# Side-chain recognition between a minibinder and a plant glutathione transferase

The starting design is a 70-residue minibinder that rests its three helices against a glutathione transferase from a flowering plant (Mesangiospermae).

Starting design: GVPPKLVEMAKIVYDNTVEALKFLPKSLTEVKAKYAKLRDHLKYVIDNPDTEKGKEKFKEFITMVENSFR

Target: MVLKLYGLPMSTCTTRVMICLHEKDLEFELVPVDLFAQENKKPPFLAKNPFGKVPVLEDGDLTLFESRAITAYLAEKYKDSGSSNLIRHENLNESAAVKVWSEVESHEYDPVISQIVYQHLVAPMVGKSTDQTVIDANLEKLGKVLDVYDSRLSNTKYLAGDFFSLADLHHLPYTFYFMKTPWASLVYDRPHVKAWWDDISSRPAFQRVAVGMVFGGGGGGGGGGDGDGGGGGDGDDDQKK

The two are predicted to dock like this:
């Protein structure tokens, strides 16, 4: 049976599951959903996910939605596959820490960072005004969350311990886009958060998915940093690696 | 028409999409077709921002963006 993932690589939640599939070295079929035609909002797709959102995973007769539930499922079912143990199933204290820091991502990190990314990158792309008051409030909240992360990461290499896990993985899609905003310094000015981000974002499983994450300034594709503007010929606009 | 600031954003996403098409695996034929559709929509908007069809293509792009972050 082939795992089928319904979505597109440009979707933040689809990329979260794709990173997990690559970390576990799992074969899968990526079945594109026509987001232009709102296929995700129509009855055939709504039978798979009644909330009309990508991604959806099919594993034989099992149909799952919610990207963080899908990654947990894959990490558990395929716990003996791939080079990464994303849940630490053989050590209760480690597996409990993975769950704690996964919940932290979902409840303390995601609501804050997603608002900043929406207001700065998404709202303008869809013709809406950026609400700087919302950005400012969430930047203050994010700074406090990252202070907690910097303290934690001064004691462990990754959030749940000295091992990469789902707790770290779940941060990748929105943090990728956040780093394209003018406030990337919130990450880089915290030395242990910076080291953590540099480490997790350099992982091959993420790098191959990032090529498809095309929104906002400076694309994630083609290896290395990318600047504003068109491809080539407009001067030297990016010296980052 | 499509405002100049939004055309500039369309150019950025266009360039990223062209780059993505170079590096996405060849075996992902149907996925690459969706990226090509995005590229073609954005190209039309960039070249024809003041036309009714340009506005239509931009509205379709908006729909796709909204579905990509939610």
């Amino acid at each position: 049976m082939v795992l089928k993932l319904y979505g597109l690589p440009m979707s933040t939640c689809t990329t979260r599951v794709m990173i997990c599939l690559h970390e576990k070295d799992l074969e899968f079929e990526l079945v594109p959903v026509d987001l232009f035609a709102q296929e995700n909002k129509k009855p055939p797709f709504l039978a798979k996910n009644p909330f009309g959102k990508v991604p959806v995973l099919e594993d034989g007769d099992l149909t799952l939605f919610e990207s963080r539930a899908i990654t947990a499922y894959l990490a558990e079912k395929y716990k003996d596959s791939g080079s990464s143990n994303l849940i630490r199933h053989e050590n209760l204290n480690e597996s409990a820490a993975v769950k704690v820091w996964s919940e932290v991502e979902s409840h303390e990190y995601d609501p804050v960072i997603s608002q900043i990314v929406y207001q700065h990158l998404v709202a303008p792309m869809v013709g809406k005004s950026t609400d700087q008051t919302v950005i400012d409030a969430n930047l203050e909240k994010l700074g406090k969350v990252l202070d907690v992360y910097d303290s934690r990461l001064s004691n462990t290499k990754y959030l749940a311990g000295d091992f990469f896990s789902l707790a770290d993985l779940h941060h990748l899609p929105y943090t990728f886009y956040f780093m394209k905003t003018p406030w990337a310094s919130l990450v880089y000015d915290r030395p242990h958060v910076k080291a953590w981000w540099d480490d997790i974002s350099s992982r091959p499983a993420f790098q191959r998915v990032a090529v498809g994450m095309v929104f906002g300034g400076g694309g994630g594709g083609g290896g290395g940093g990318d600047g504003d503007g068109g491809g080539g010929g407009d001067g030297d606009d990016d010296q980052k690696k | 028409g499509v405002p100049p600031k939004l055309v500039e954003m369309a150019k950025i996403v266009y360039d990223n999409t062209v780059e993505a098409l170079k590096f996405l695996p060849k075996s992902l034929t149907e996925v690459k077709a969706k990226y090509a559709k995005l590229r073609d929509h954005l190209k039309y908007v960039i070249d024809n921002p003041d036309t009714e069809k340009g506005k239509e293509k931009f509205k379709e792009f908006i729909t796709m963006v909204e579905n990509s972050f939610r």

All structures and effects on binding described here are computed, and none has been tested experimentally.

Helix 1 of the binder reaches from the target's Pro124 and Met125 to the stretch around Val211 and Phe215. Helix 2 covers the target's Pro9, Met10, Pro32 and Phe36. Helix 3 passes the target's Val126, Leu35 and Phe215, bringing the binder's tail up to Thr12 and Tyr174. Each step mutates the working design, the best variant so far, and is compared with it.

## Helix 2 and the end of helix 3

Were the binder to take on V31M, the predicted result would be a large loss of binding. Its Val31 sits against the target's Pro9, Leu30 and Pro32. Methionine loses Pro32, and the binder's Asn67 also gives up a hydrogen bond to the backbone of target Leu35. A short, branched side chain probably fits this patch better than a long, flexible one. Valine stays.

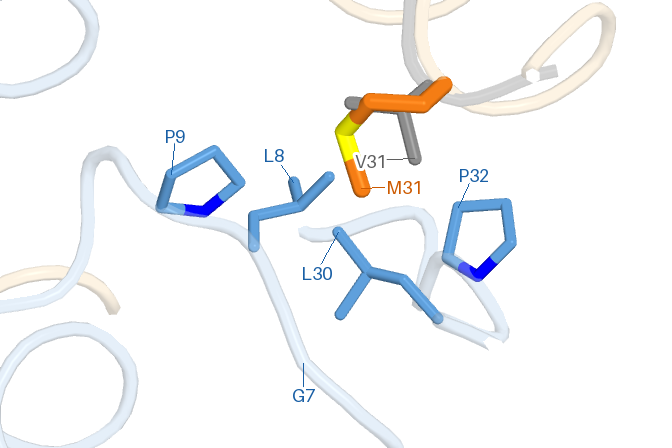
V31M beside target Pro9, Leu30 and Pro32, with the old side chain gray, the new one orange and target residues blue. Only one of the repeated predictions is pictured each time, with dashes for its possible hydrogen bonds; the text follows the consensus of the predictions, so the two can differ.

A binder with M9F and N67E is predicted to be comparable to the working design. Phenylalanine covers the target's Pro124 and Met125 as methionine does. Glutamate keeps the hydrogen bond to target Asn40 but cannot donate one to the Leu35 backbone, and instead forms a salt bridge with Lys41. Gain and loss may cancel, and neither mutation is kept.

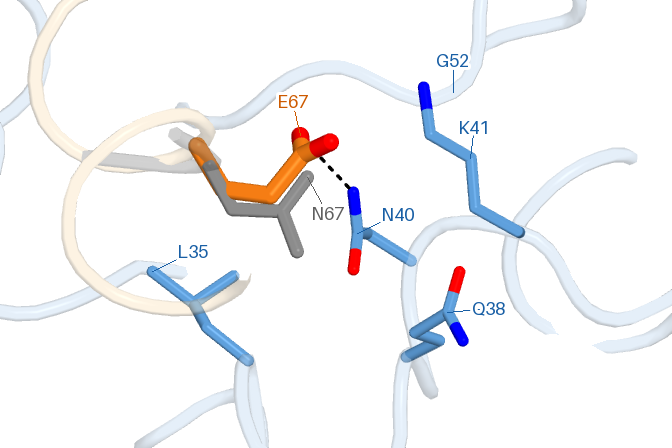
N67E with target Leu35, Asn40 and Lys41.

If V13S and F69Y are introduced, binding is expected to weaken. Serine trades packing against target Phe215 for a hydrogen bond to the Gly216 backbone. Tyrosine keeps the target's Thr12 and Tyr174 and gains Val117, but loses Val122, Tyr177, Phe215 and a backbone hydrogen bond to Tyr174. Both mutations bring a hydroxyl into largely nonpolar surroundings, so either could be responsible. Both are dropped.

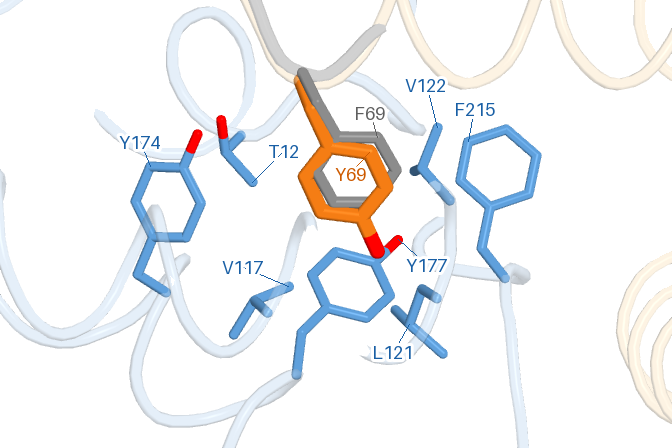
F69Y among target Thr12, Val117, Val122, Tyr174, Tyr177 and Phe215.

## The rim around the first loop

The L28I variant's predicted affinity is lower than that of the working design. The binder's Leu28 only grazes target Leu30, and isoleucine makes no lasting contact. The binder's Asn16 also loses its hydrogen bond to target Gly216, but the contacts offer no clear explanation. Leucine remains.

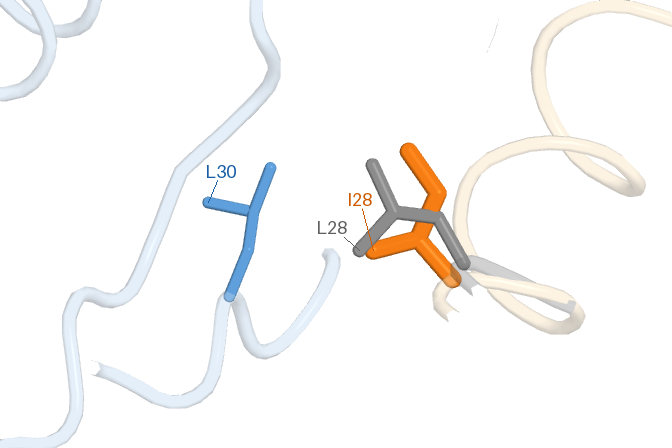
L28I near target Leu30.

With E19D, the modeled complex seems just as tightly bound. Either acid merely brushes the target's glycine-rich tail, with aspartate also skimming Val211, so shortening the side chain probably has little to disturb. The mutation is set aside.

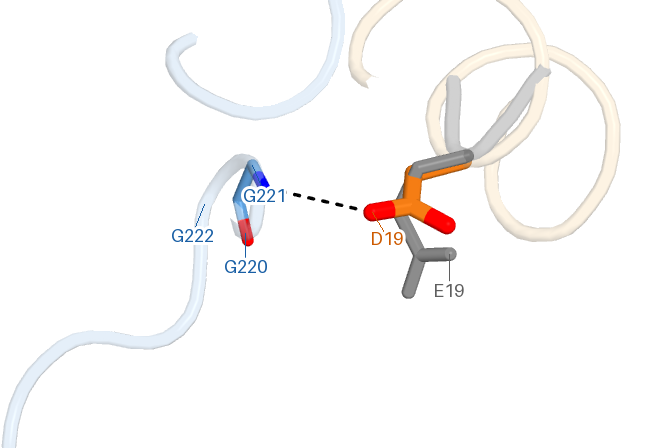
E19D beside target Gly220, Gly221 and Gly222.

## The target's Met10, Phe36 and Phe215

In the L38F variant, recognition of the target is predicted to be intact. Phenylalanine retains leucine's contacts with target Met10 and Phe36 and extends to Phe215. There appears to be room for a ring but no reward for it, and leucine stays.

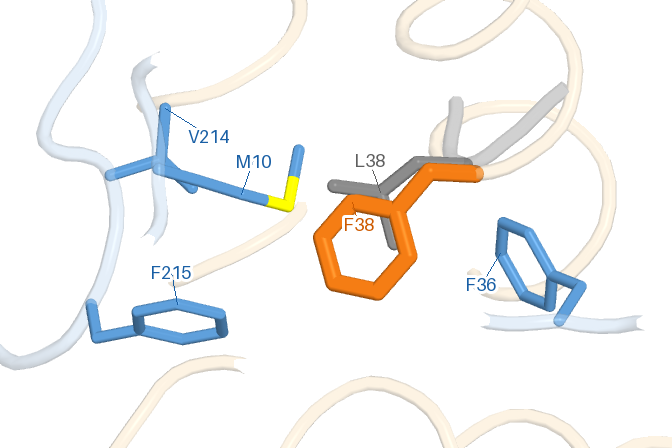
L38F with target Met10, Phe36 and Phe215.

Were the binder to take on S68H, computed binding would fall sharply. Its Ser68 lies against target Met10 and Phe215 and shares a backbone hydrogen bond with Thr12. Histidine adds contacts with target Ser11 and Leu35 but loses that bond, while the binder's neighboring Asn67 loses its bonds to Leu35 and Asn40. The rigid, polar ring may unsettle this end of helix 3, and it is not kept.

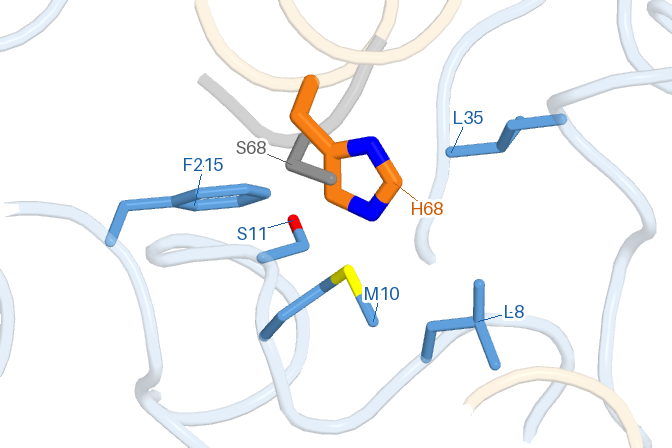
S68H among target Met10, Ser11, Leu35 and Phe215.

A binder with M64L is predicted to bind more strongly and becomes the working design. Both side chains touch the target's Met10, Leu35, Phe36 and Phe215, and the only addition is that the binder's Leu28 settles against target Leu30. Leucine may fill the same hollow with less flexibility to surrender, though the contacts alone do not explain the gain.

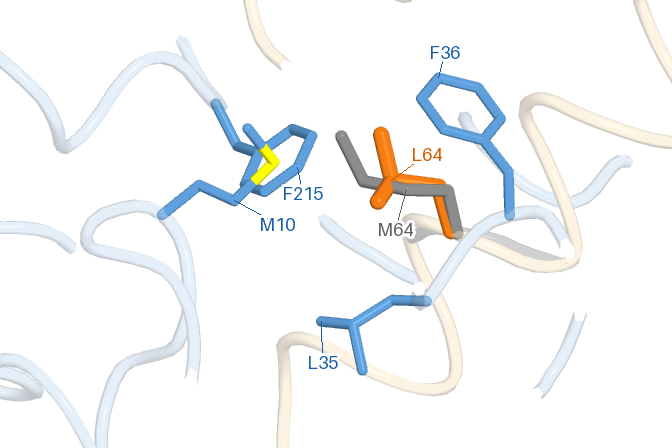
M64L against target Met10, Leu35, Phe36 and Phe215.

## The flanks of the interface

If H41I and R70Q are introduced, binding is expected to improve. Isoleucine replaces histidine against target Phe36, offering the ring a wholly nonpolar partner. The binder's Arg70 forms a salt bridge with target Glu66 but also lies close to the positive Lys53. Glutamine gives up that bridge and contacts with target Cys13 and Tyr174, stays against Lys53, and bonds to the Val54 backbone. Better packing, relief of repulsion or both could account for the gain, and the pair is carried forward.

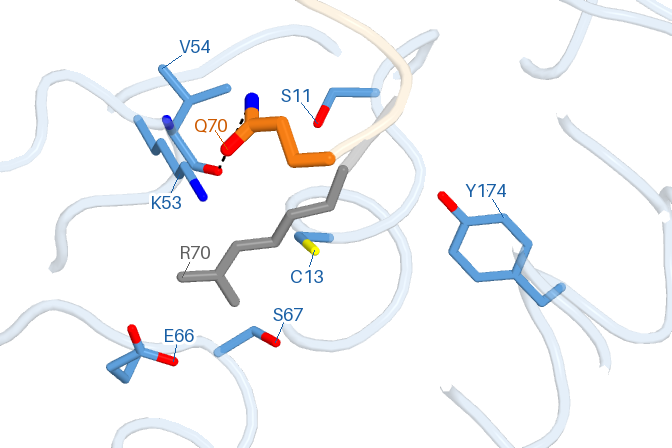
R70Q with target Cys13, Lys53, Val54, Glu66 and Tyr174.

The L6D variant's computed affinity is about the same as the working design's. Aspartate keeps only a glancing contact where leucine rests on target Pro124, while the binder's Leu24 gains target Val211. Leucine's packing seems dispensable, but aspartate brings no advantage and is not adopted.

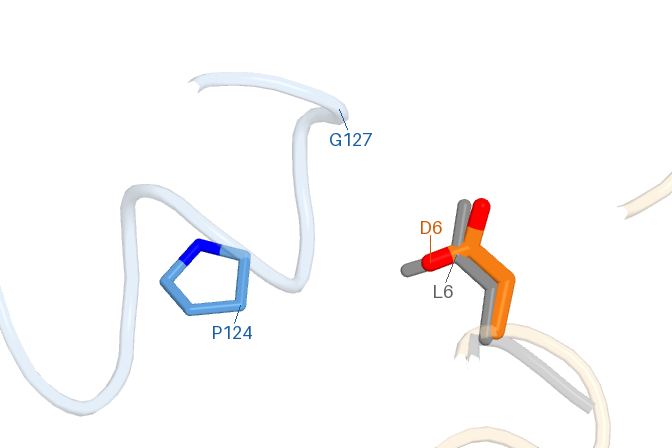
L6D near target Pro124 and Gly127.

## Around the target's Val211 and Met10

With F23K and S68L, the modeled complex seems about as tightly bound as before. Lysine takes over phenylalanine's contact with target Val211. Leucine touches the same target residues as histidine does at position 68 and likewise loses hydrogen bonding to Thr12, so neither bulk nor that loss alone explains histidine's penalty. Here some nearby packing is lost but the binder's Asn67 keeps its bonds, which may matter, although other mutations cloud the comparison. Neither change is retained.

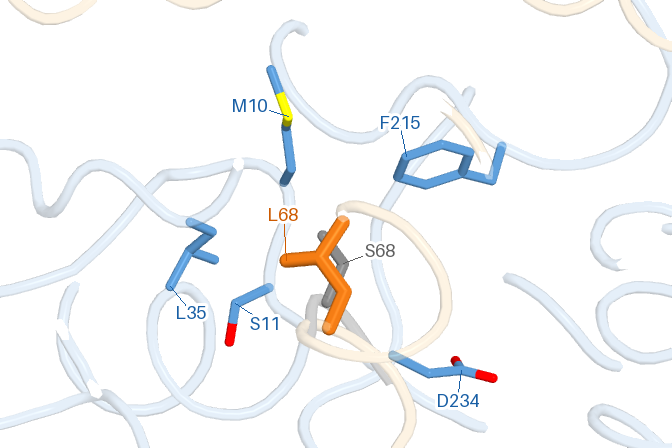
S68L among target Met10, Ser11, Leu35 and Phe215.

In the F23E variant, predicted recognition is essentially unchanged. Glutamate also lies against target Val211. Since a ring, a base and an acid all make this contact, the position appears undemanding. Phenylalanine stays.

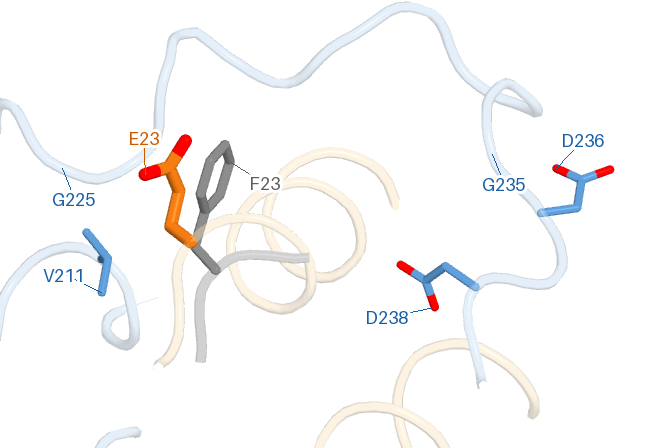
F23E with target Val211, Asp236 and Asp238.

Were the binder to take on E30V and Y35V, the expected result would be a loss of binding. Valine at position 30 preserves the contact with target Pro32. The binder's Tyr35 spans target Pro9, Met10, Gly212 and Val214 and hydrogen-bonds to the backbones of Met10 and Gly212, whereas valine scarcely reaches Pro9 and Met10. Losing tyrosine is the likelier cause, though this step does not isolate it. Both mutations are discarded.

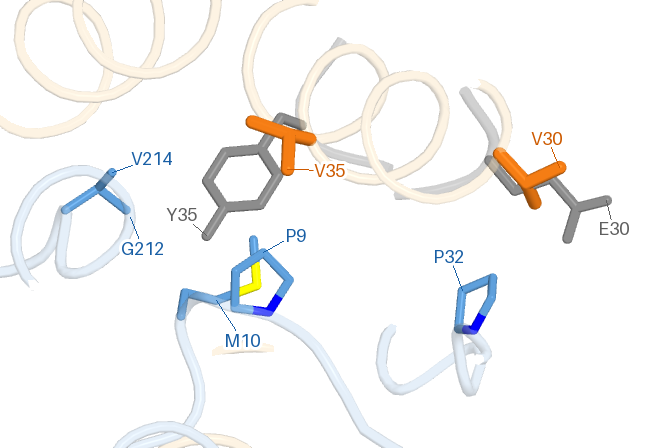
Y35V and E30V with target Pro9, Met10, Pro32, Gly212 and Val214.

## Along the start of the target's tail

A binder with E19D, now tried on the updated working design, is again predicted to be comparable. Glutamate has no stable partner and aspartate only skims target Val211, as befits a peripheral position. The working design is unchanged.

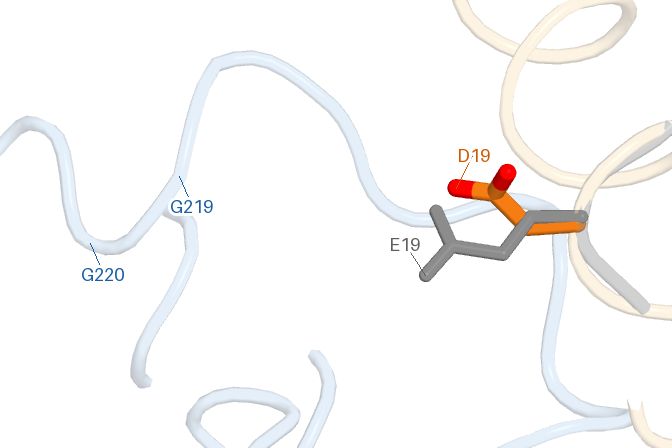
E19D near target Gly219 and Gly220.

If V13F is introduced, binding is expected to stay about the same. The binder's Val13 touches target Val214 and Phe215. Phenylalanine keeps Phe215 and exchanges Val214 for Met125 and Gly218, apparently an even trade. Valine remains.

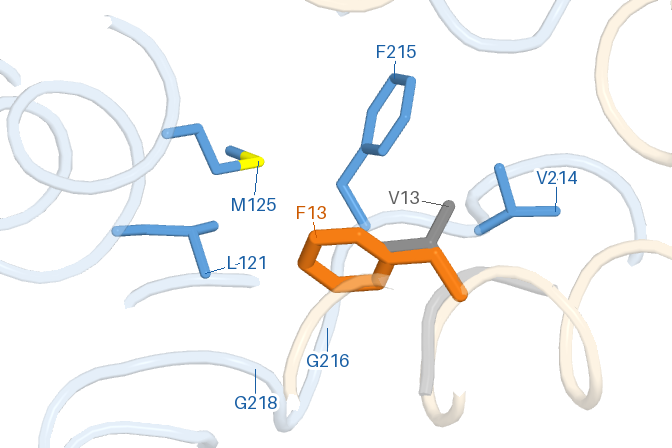
V13F among target Met125, Val214, Phe215 and Gly218.

For the variant with Y35R and Q70I, predicted affinity is far lower. No reliable binding arrangement emerges, so its contacts cannot be read. Arginine would put a charge where tyrosine fits between target Met10 and Gly212, and isoleucine's side chain could not replace glutamine's bond to target Val54. The earlier loss with Y35V casts suspicion on position 35, but that step also involves a second mutation. Neither change is kept.

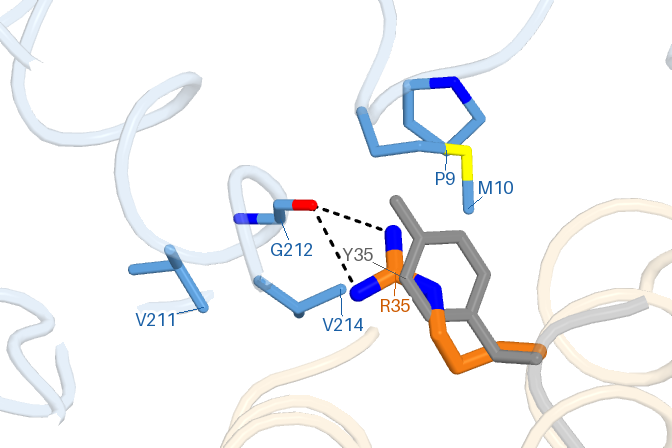
The site of Y35R, with target Pro9, Met10, Gly212 and Val214.

## The helix end at the target's Pro124

With L6S, the modeled complex seems more tightly bound. Where leucine simply leans on target Pro124, serine hydrogen-bonds to the backbones of Pro124 and Gly127. The binder's Lys5 now meets Pro124, its Met9 reaches target Leu121, and its Leu24 replaces Phe23 against target Val211. A small hydroxyl probably suits the exposed backbone at this helix end because it can donate a hydrogen bond, which the side chains of leucine and charged aspartate cannot. Serine is adopted.

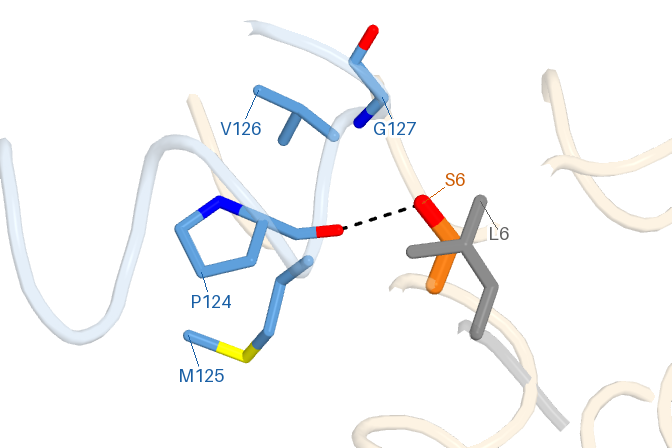
L6S beside target Pro124, Met125, Val126 and Gly127.

## The interface as a whole

The best design carries L6S, H41I, M64L and R70Q, and is predicted to bind far better than the starting design.

Final design: GVPPKSVEMAKIVYDNTVEALKFLPKSLTEVKAKYAKLRDILKYVIDNPDTEKGKEKFKEFITLVENSFQ

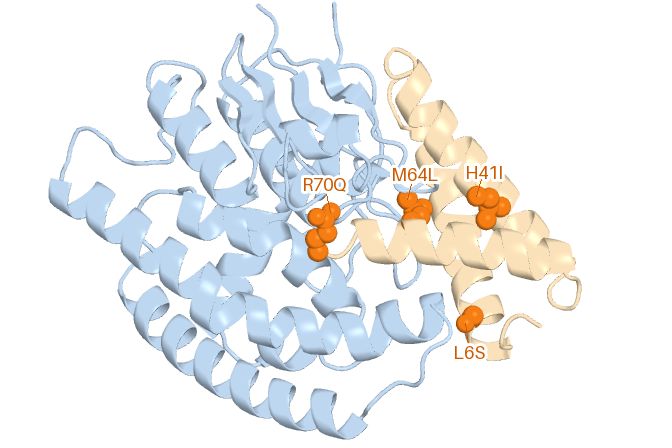
The final complex, with the target pale blue, the binder pale orange and the side chains that differ from the start as orange spheres.

The predictions favor a nonpolar center over the target's Met10, Leu35, Phe36 and Phe215, with leucine at binder position 64 and leucine or phenylalanine at 38. They prefer compact valine at 31 and leucine at 28. Paired mutations suggest keeping the binder's Tyr35 for its packing and hydrogen bonds, along with Phe69 and a nonpolar residue at 13.

At the edges, the predictions favor serine at 6 and the combination of isoleucine at 41 with neutral glutamine at 70, beside target Lys53. Binder positions 19 and 23 tolerate the changes tried. The changes to avoid are methionine at 31, isoleucine at 28, histidine at 68 and, less certainly, replacing Tyr35 or adding hydroxyls at 13 and 69.